# Shaping a nanobody against the toxin YoeB

The starting design was a 114-residue nanobody, modelled against a mainly helical face of the toxin YoeB from Enterobacterales. All structures and binding effects described here are computed predictions, not experimental findings.

Target sequence: MPFSFDDAAARQNWEKGKSLSVPPAGMRKYHDWRRYVLGGRTPADAARLTGDMNYEQLRGNGNLYSVRLTQQHRVLFSVEGMTVKVLEIGGHY

Starting nanobody: QVQLVESGGGLVQAGGSLRLSCAASGSTLGGDDAGWYRQAPGKQRELVAAILFFEFIEYADSVKGRFTLSRDNAKNTVYLQMNSLKPEDTAVYYCNVEGARTYWGQGTQVTVSS

In silico complex, binder last:
């Protein structure tokens, strides 16, 4: 089963002007990563293929992960079954 | 149940212009990514232009400066203005909308003659 990608909440926040700011280079990485996942890659493989994303599982939570967009910005997401669920774009560590 | 209908293709002489339209029905283009891909005979489908959320706009290098992507949310429509067309732009152009799901149009033929 290929992974699906749920960033609906992040898209709603962006439409409403509630999104954190991310430089264009960081958003390039986000869109490349998302494309790999939608193309059938796991979120970890997608991060490796995109490059320089520092995929990691967060301590104390087996279902919470991050990938790096810039030195200061990350994506916080969970993996729920075969779905990557984006929780926050642009947060700091 | 999103349907995408491309229009505006046709035959044009090199140096000419065309404006492609992609009207979406059954859903909104608001927070979704939208854009255009093209496929020439014997080649793989390639990105031409896309407007992604966070208003990140992406163009293929071969069309930068000549093509302009825009979106009219009130009409639920994405436009590709193609100027200074070259014979190598000849292809079937496909509208694409990506959000929770991926949708493709049926394609519109663009033919650029010398």

Residues are numbered sequentially along each chain, without an antibody numbering scheme.

The nanobody's CDR2 loop made most of the contacts. Its L52, F53, F54, E55 and F56 covered a patch around target W14, M27 and H31, while E58 formed a salt bridge with target R35. In CDR1, D33 paired with target R11, and the G31 backbone hydrogen-bonded to target R11 and E15. Each candidate was made from, and compared with, the best design so far, called the parent.

## CDR2 and the flanking loops

The first candidate carried L52Y and F56L in CDR2, and its predicted affinity rose above the parent's. L52 had simply rested against target H31, whereas Y52 kept that contact and hydrogen-bonded to target H31 and R35. L56 retained target R28 and exchanged H31 for P24 and M27. The tyrosine's polar contacts may have outweighed a lost backbone hydrogen bond from binder F53 to target H31, although neither mutation was tested alone. Both were carried forward.

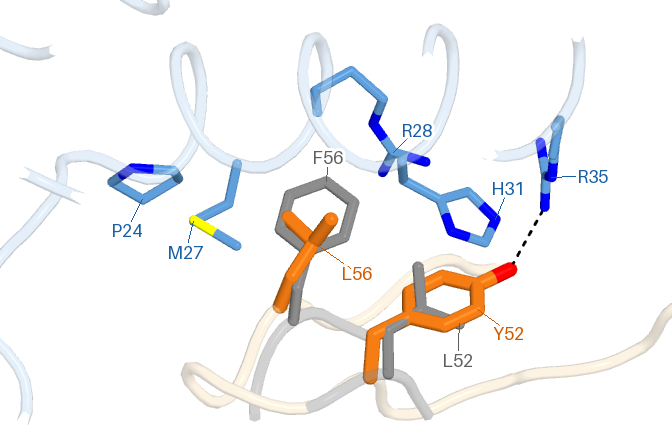
L52Y and F56L near target P24, M27, R28, H31 and R35, with old side chains in gray, new ones in orange and target residues in blue. Dashes in these pictures mark polar contacts in a single prediction; the text counts only contacts that most of the models share.

With F53I and F54L in CDR2, predicted binding became far worse. The F53 ring had lain against target R11, W14, Y30 and I89, and F54 against W14, S19, V22, M27 and I89. The variant could not be placed reliably, so its contacts were unknown. Smaller aliphatic side chains may have covered this broad patch poorly.

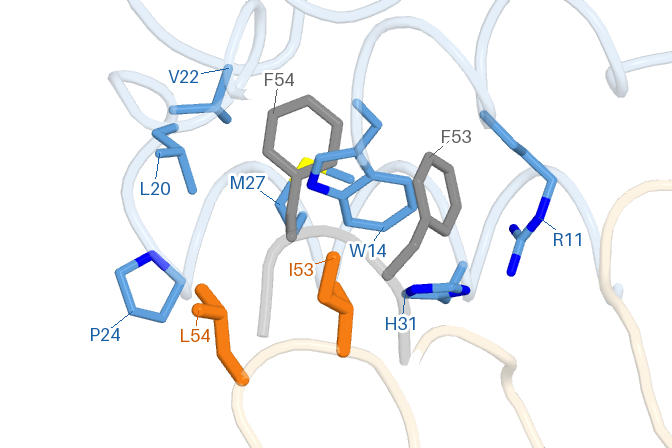
F53I and F54L near target R11, W14, M27 and H31.

The model suggested that L56T in CDR2 with G99S in CDR3 left affinity far lower than before. No dependable binding mode emerged. Threonine would offer less nonpolar surface to target P24, M27 and R28, while serine would restrict the backbone where glycine had grazed target R34. Either could have been responsible.

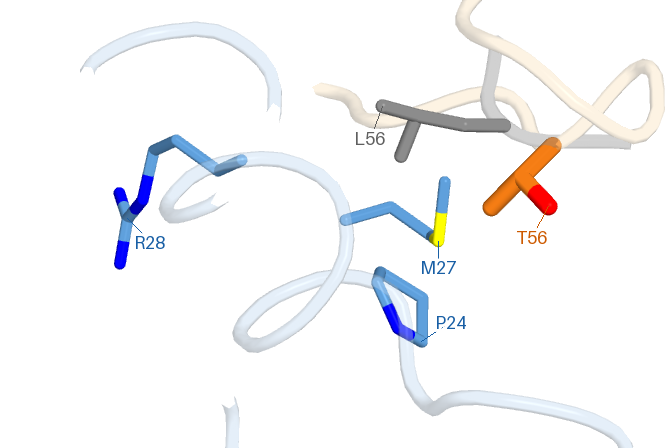
L56T near target P24, M27 and R28.

Engineered into the parent's CDR3, A100M greatly loosened predicted binding. The alanine had made no stable contact with the target and the variant's position was uncertain, so the contacts offered no explanation.

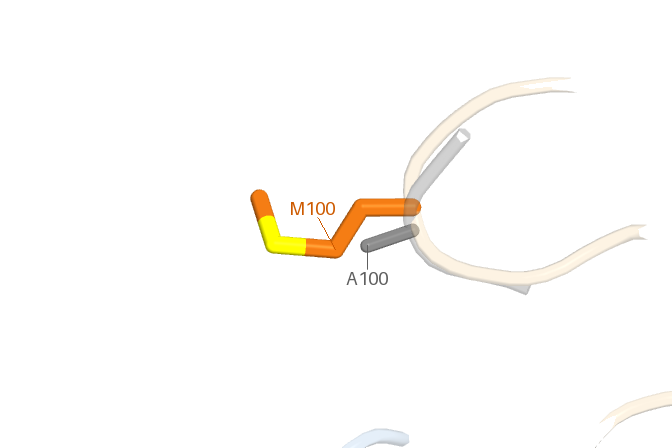
A100M, with the variant overlaid on the parent's pose and no target residue close enough to draw.

The affinity of the F53V and F54V candidate was predicted to sink far below the parent's. Again the model found no convincing complex. Valines are shorter still and plausibly fell short of the surface around target W14, but the two positions had not been separated.

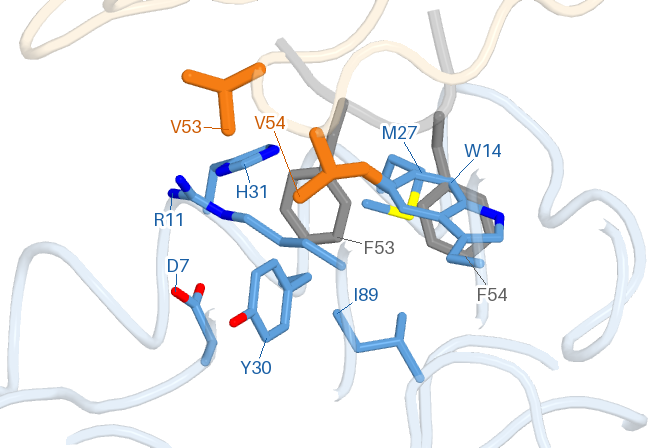
F53V and F54V near target R11, W14, M27, Y30 and H31.

When G30A in CDR1 was combined with F54L and L56D, computed binding deteriorated sharply. G30 had only brushed target W14 and E15, whereas F54 and L56 both met target M27. A carboxylate at position 56 might have been costly beside target P24 and M27, but with three mutations and no reliable geometry, the cause remained open.

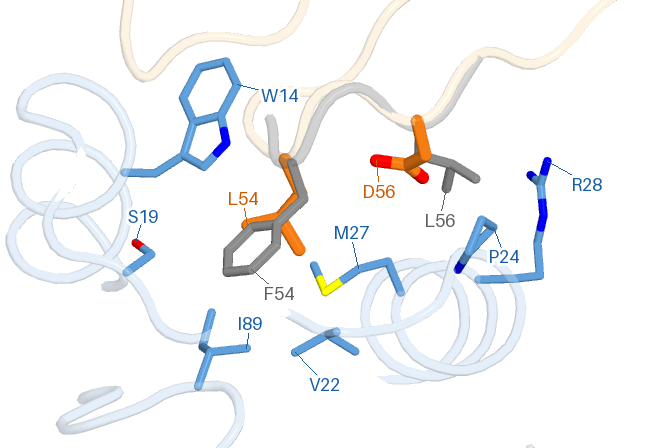
F54L and L56D, overlaid on the parent's pose, near target W14, V22, P24, M27 and R28.

According to the model, F54D alone left affinity higher than before. The aspartate kept contact with target W14, gave up S19, V22, M27 and I89, and hydrogen-bonded to H31. Elsewhere, binder D33 gained a salt bridge with target R34. These gains apparently outweighed lost contacts from binder F53 to target I89 and binder E55 to target W14, as well as the approach of binder E58 to the like-charged target D32. Position 54 therefore did not need a ring, which suggested that the earlier paired losses owed more to replacing F53. D54 was carried forward.

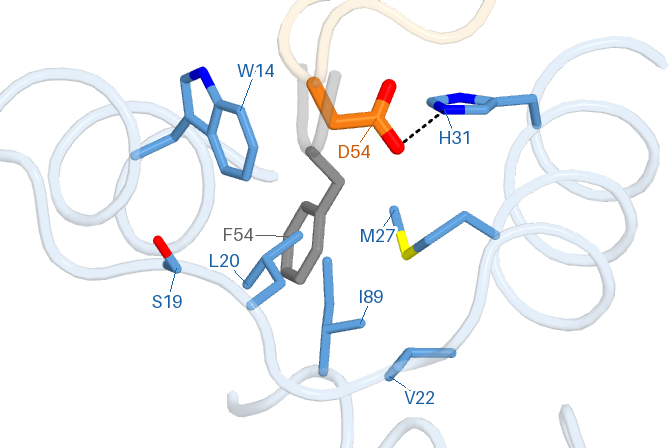
F54D near target W14, L20, M27 and H31.

## The polar contacts and their neighbours

Introducing D33Y in CDR1 and E58Y in CDR2 greatly weakened predicted binding. D33 had formed salt bridges with target R11 and R34, and E58 with target R28 and R35. The variant had no well-defined placement. Neutral tyrosines would relieve the repulsion from target D32, but losing charge complementarity with the arginines probably cost more.

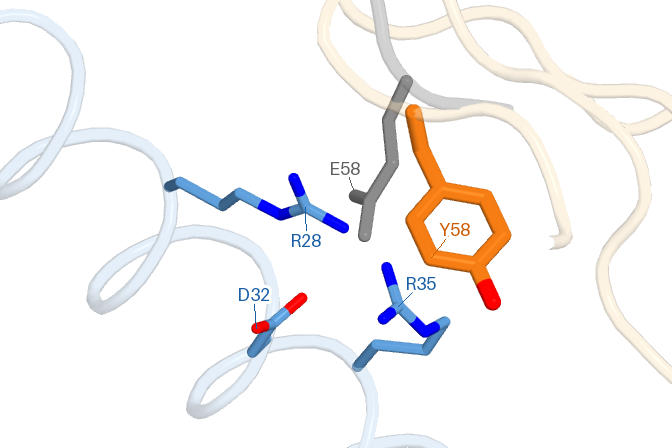
E58Y, overlaid on the parent's pose, near target R28, D32 and R35.

The candidate with Y52F and D54E fell far below the parent in predicted affinity, and its orientation was unresolved. Phenylalanine lacks the hydroxyl with which Y52 could bond to target R35, and glutamate reaches one carbon further than the aspartate that bonded to target H31. Though conservative, either change could have disrupted a hydrogen bond.

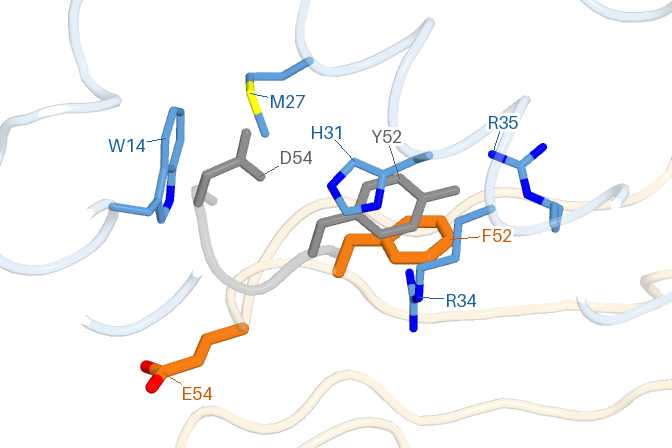
Y52F and D54E near target W14, H31 and R35.

With Y52W and L56I, modelled binding again became much worse, and no trustworthy complex formed. Tryptophan is bulkier than tyrosine and may not have reproduced its fit against target H31 and R35. Isoleucine moved the branch point of the side chain that had touched target M27 and R28. This candidate could not distinguish their effects.

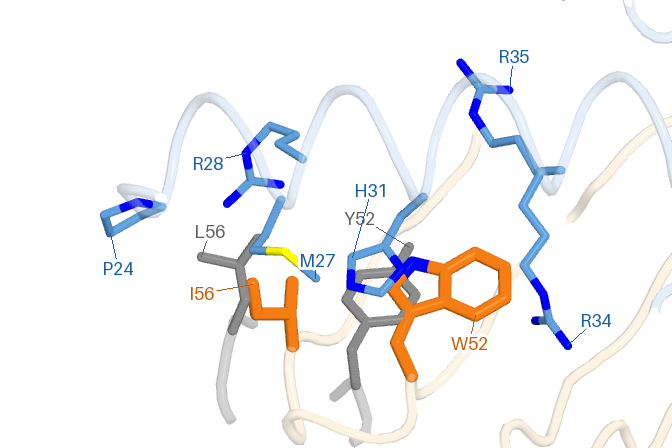
Y52W and L56I near target M27, R28, H31 and R35.

The model put affinity far lower after F53R and D54A. In this parent, F53 had nestled against target R11, W14, L20 and H31, with a backbone hydrogen bond to W14. The new contacts could not be established, but arginine would bring positive charge near target R11, and alanine could not maintain the aspartate's bond to target H31.

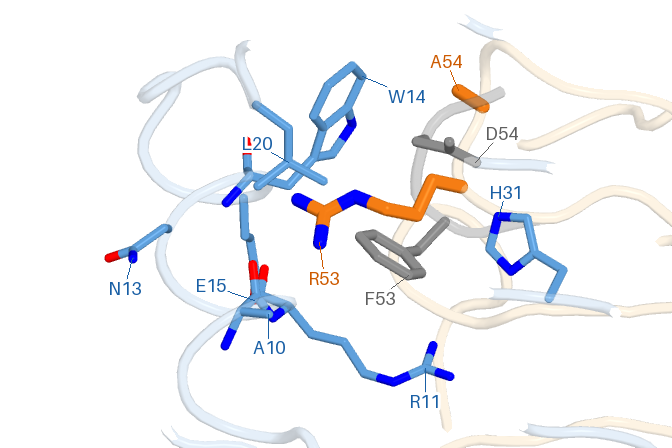
F53R and D54A, overlaid on the parent's pose, near target R11, W14, L20 and H31.

Built into the parent, Y52M and E58Q loosened predicted binding greatly, leaving no credible docking arrangement. Both original residues had engaged target R35. Methionine lacks the hydroxyl and glutamine the charge, so the pair may have undermined the same attachment point.

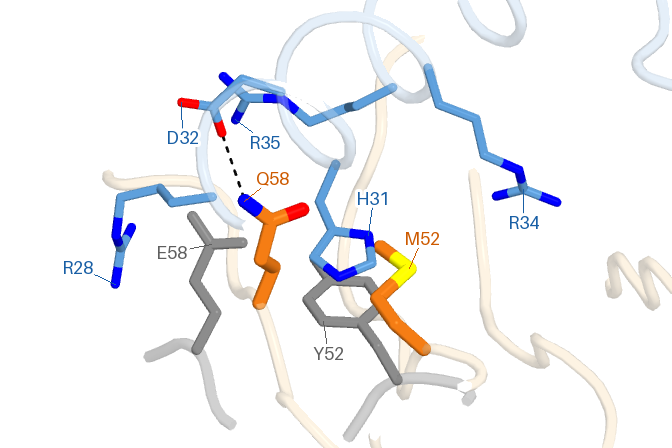
Y52M and E58Q near target R28, H31, D32 and R35.

## CDR3 and the edges of the interface

A100M was tried again, now in the parent containing D54, and predicted affinity stayed about level. The methionine reached target D6 and A8, where alanine had made no lasting contact, but this brought no evident benefit. The parent was retained.

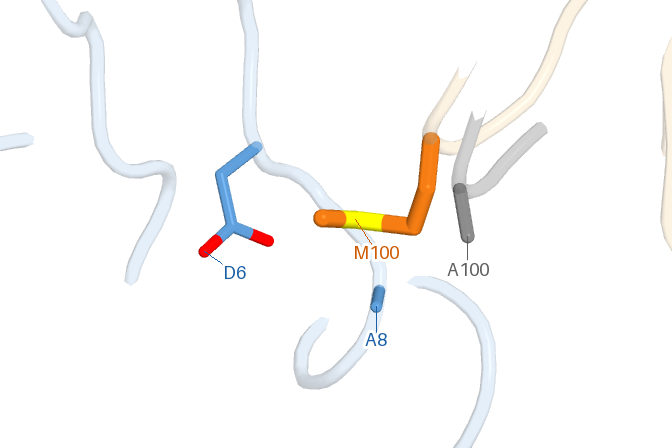
A100M near target D6 and A8.

With G31N in CDR1 and L56I in CDR2, predicted binding improved. N31 preserved the backbone hydrogen bond to target R11 and added contact with E15. I56 kept target M27 and R28 and also reached P24. Either addition could have helped, and both mutations were carried forward. The acceptance of isoleucine pointed to Y52W as the likelier liability in their earlier pairing.

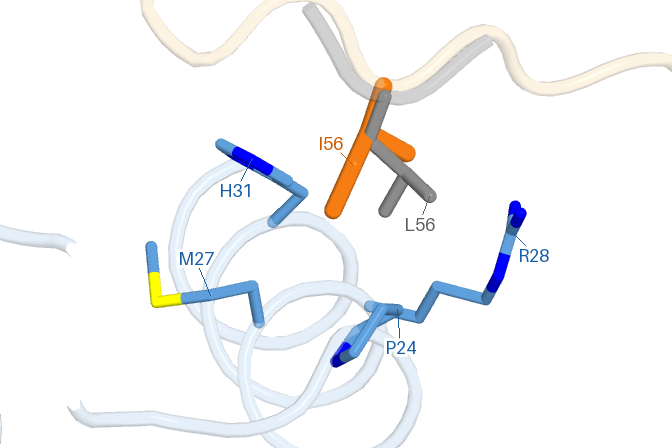
L56I near target P24, M27, R28 and H31.

In this new parent, the model suggested that A100M left affinity roughly where it was. Neither alanine nor methionine touched the target consistently, and the mutation was not kept.

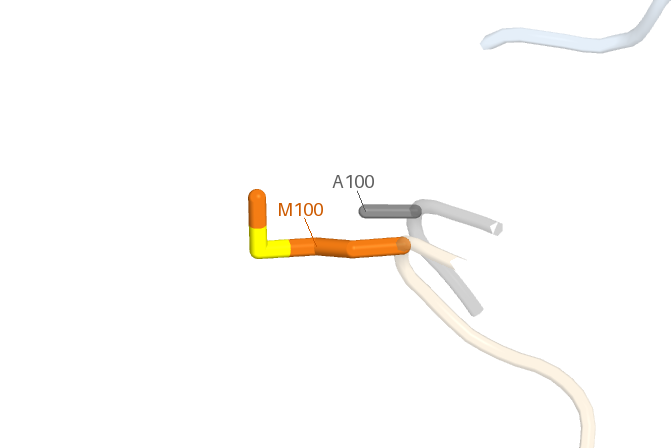
A100M, with no target residue close enough to draw.

Engineered together into CDR3, A100M, R101I and T102A greatly tightened predicted binding. None of the original residues had held a steady contact. Now M100 formed a backbone-to-backbone hydrogen bond with target F5 and lay against D6, I101 met target S4, and A102 just reached target L38. The backbone of binder E98 also bonded to target R34. In CDR2, F53 gained contact with target M27 as I56 lost it, and D54 reached target L20.

Because A100M alone had never helped, the gain seemed to require one or both neighbouring mutations, perhaps to let the loop settle along the target's strand. All three were carried forward.

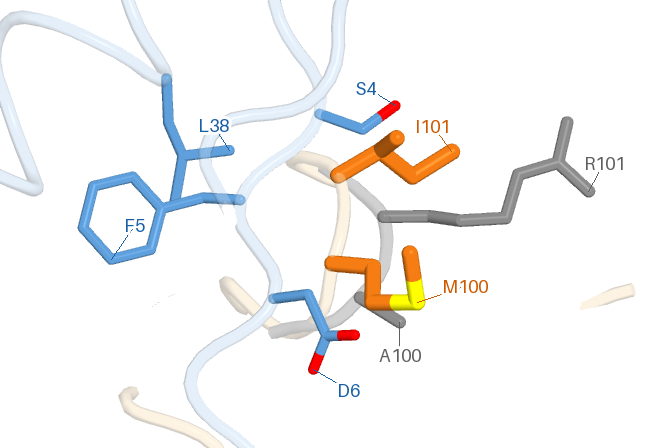
A100M and R101I near target S4, F5, D6 and L38, with the parent overlaid on the new pose.

The N31L candidate, altered in CDR1, sank below the parent in predicted affinity. Leucine kept the contact and backbone bond with target R11 and additionally touched Q12 and E15. However, although binder I56 regained target M27, binder F53 lost it, D54 lost target L20, and E98 lost its backbone bond to target R34. Extra local contact apparently came at the expense of the wider fit, so N31 stayed.

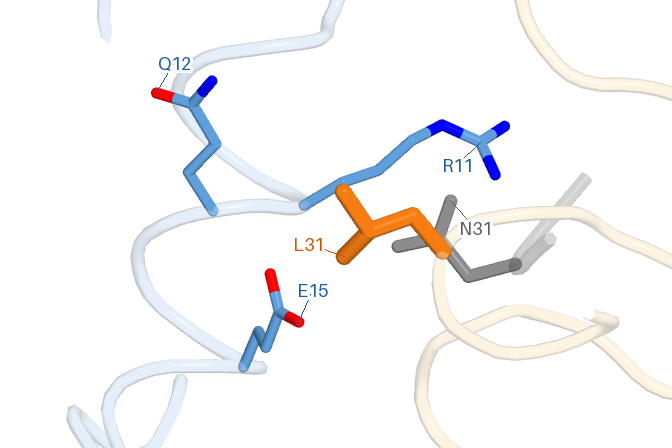
N31L near target R11, Q12 and E15.

## What the target asks of a binder

The best design carried G31N, L52Y, F54D, F56I, A100M, R101I and T102A. It was predicted to bind far better than the start, with a confidently modelled interface.

Final nanobody: QVQLVESGGGLVQAGGSLRLSCAASGSTLGNDDAGWYRQAPGKQRELVAAIYFDEIIEYADSVKGRFTLSRDNAKNTVYLQMNSLKPEDTAVYYCNVEGMIAYWGQGTQVTVSS

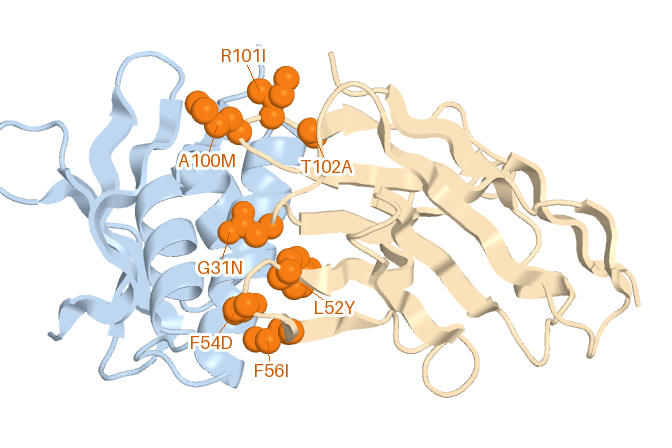
The final complex, with the target in pale blue, the nanobody in pale orange and side chains differing from the start as orange spheres.

The predictions favored a CDR2 that combined shape with precise hydrogen bonding: aromatic F53 against target R11, W14, L20, M27 and H31; Y52 bonding to target R35; short, acidic D54 bonding to target H31; and branched, nonpolar I56 beside target P24 and R28. Around this core, they favored acidic D33, E58 and E98 facing target R11, R34 and R35, and asparagine over leucine at binder position 31. In CDR3, they favored M100, I101 and A102 as a set, with backbone pairing to the target strand at F5.

Candidates fared poorly in the model when they replaced F53 or Y52, put a polar residue at position 56, or removed the charges at 33 and 58. Those mutations always came in combinations, so they mark changes to approach cautiously rather than individually established penalties.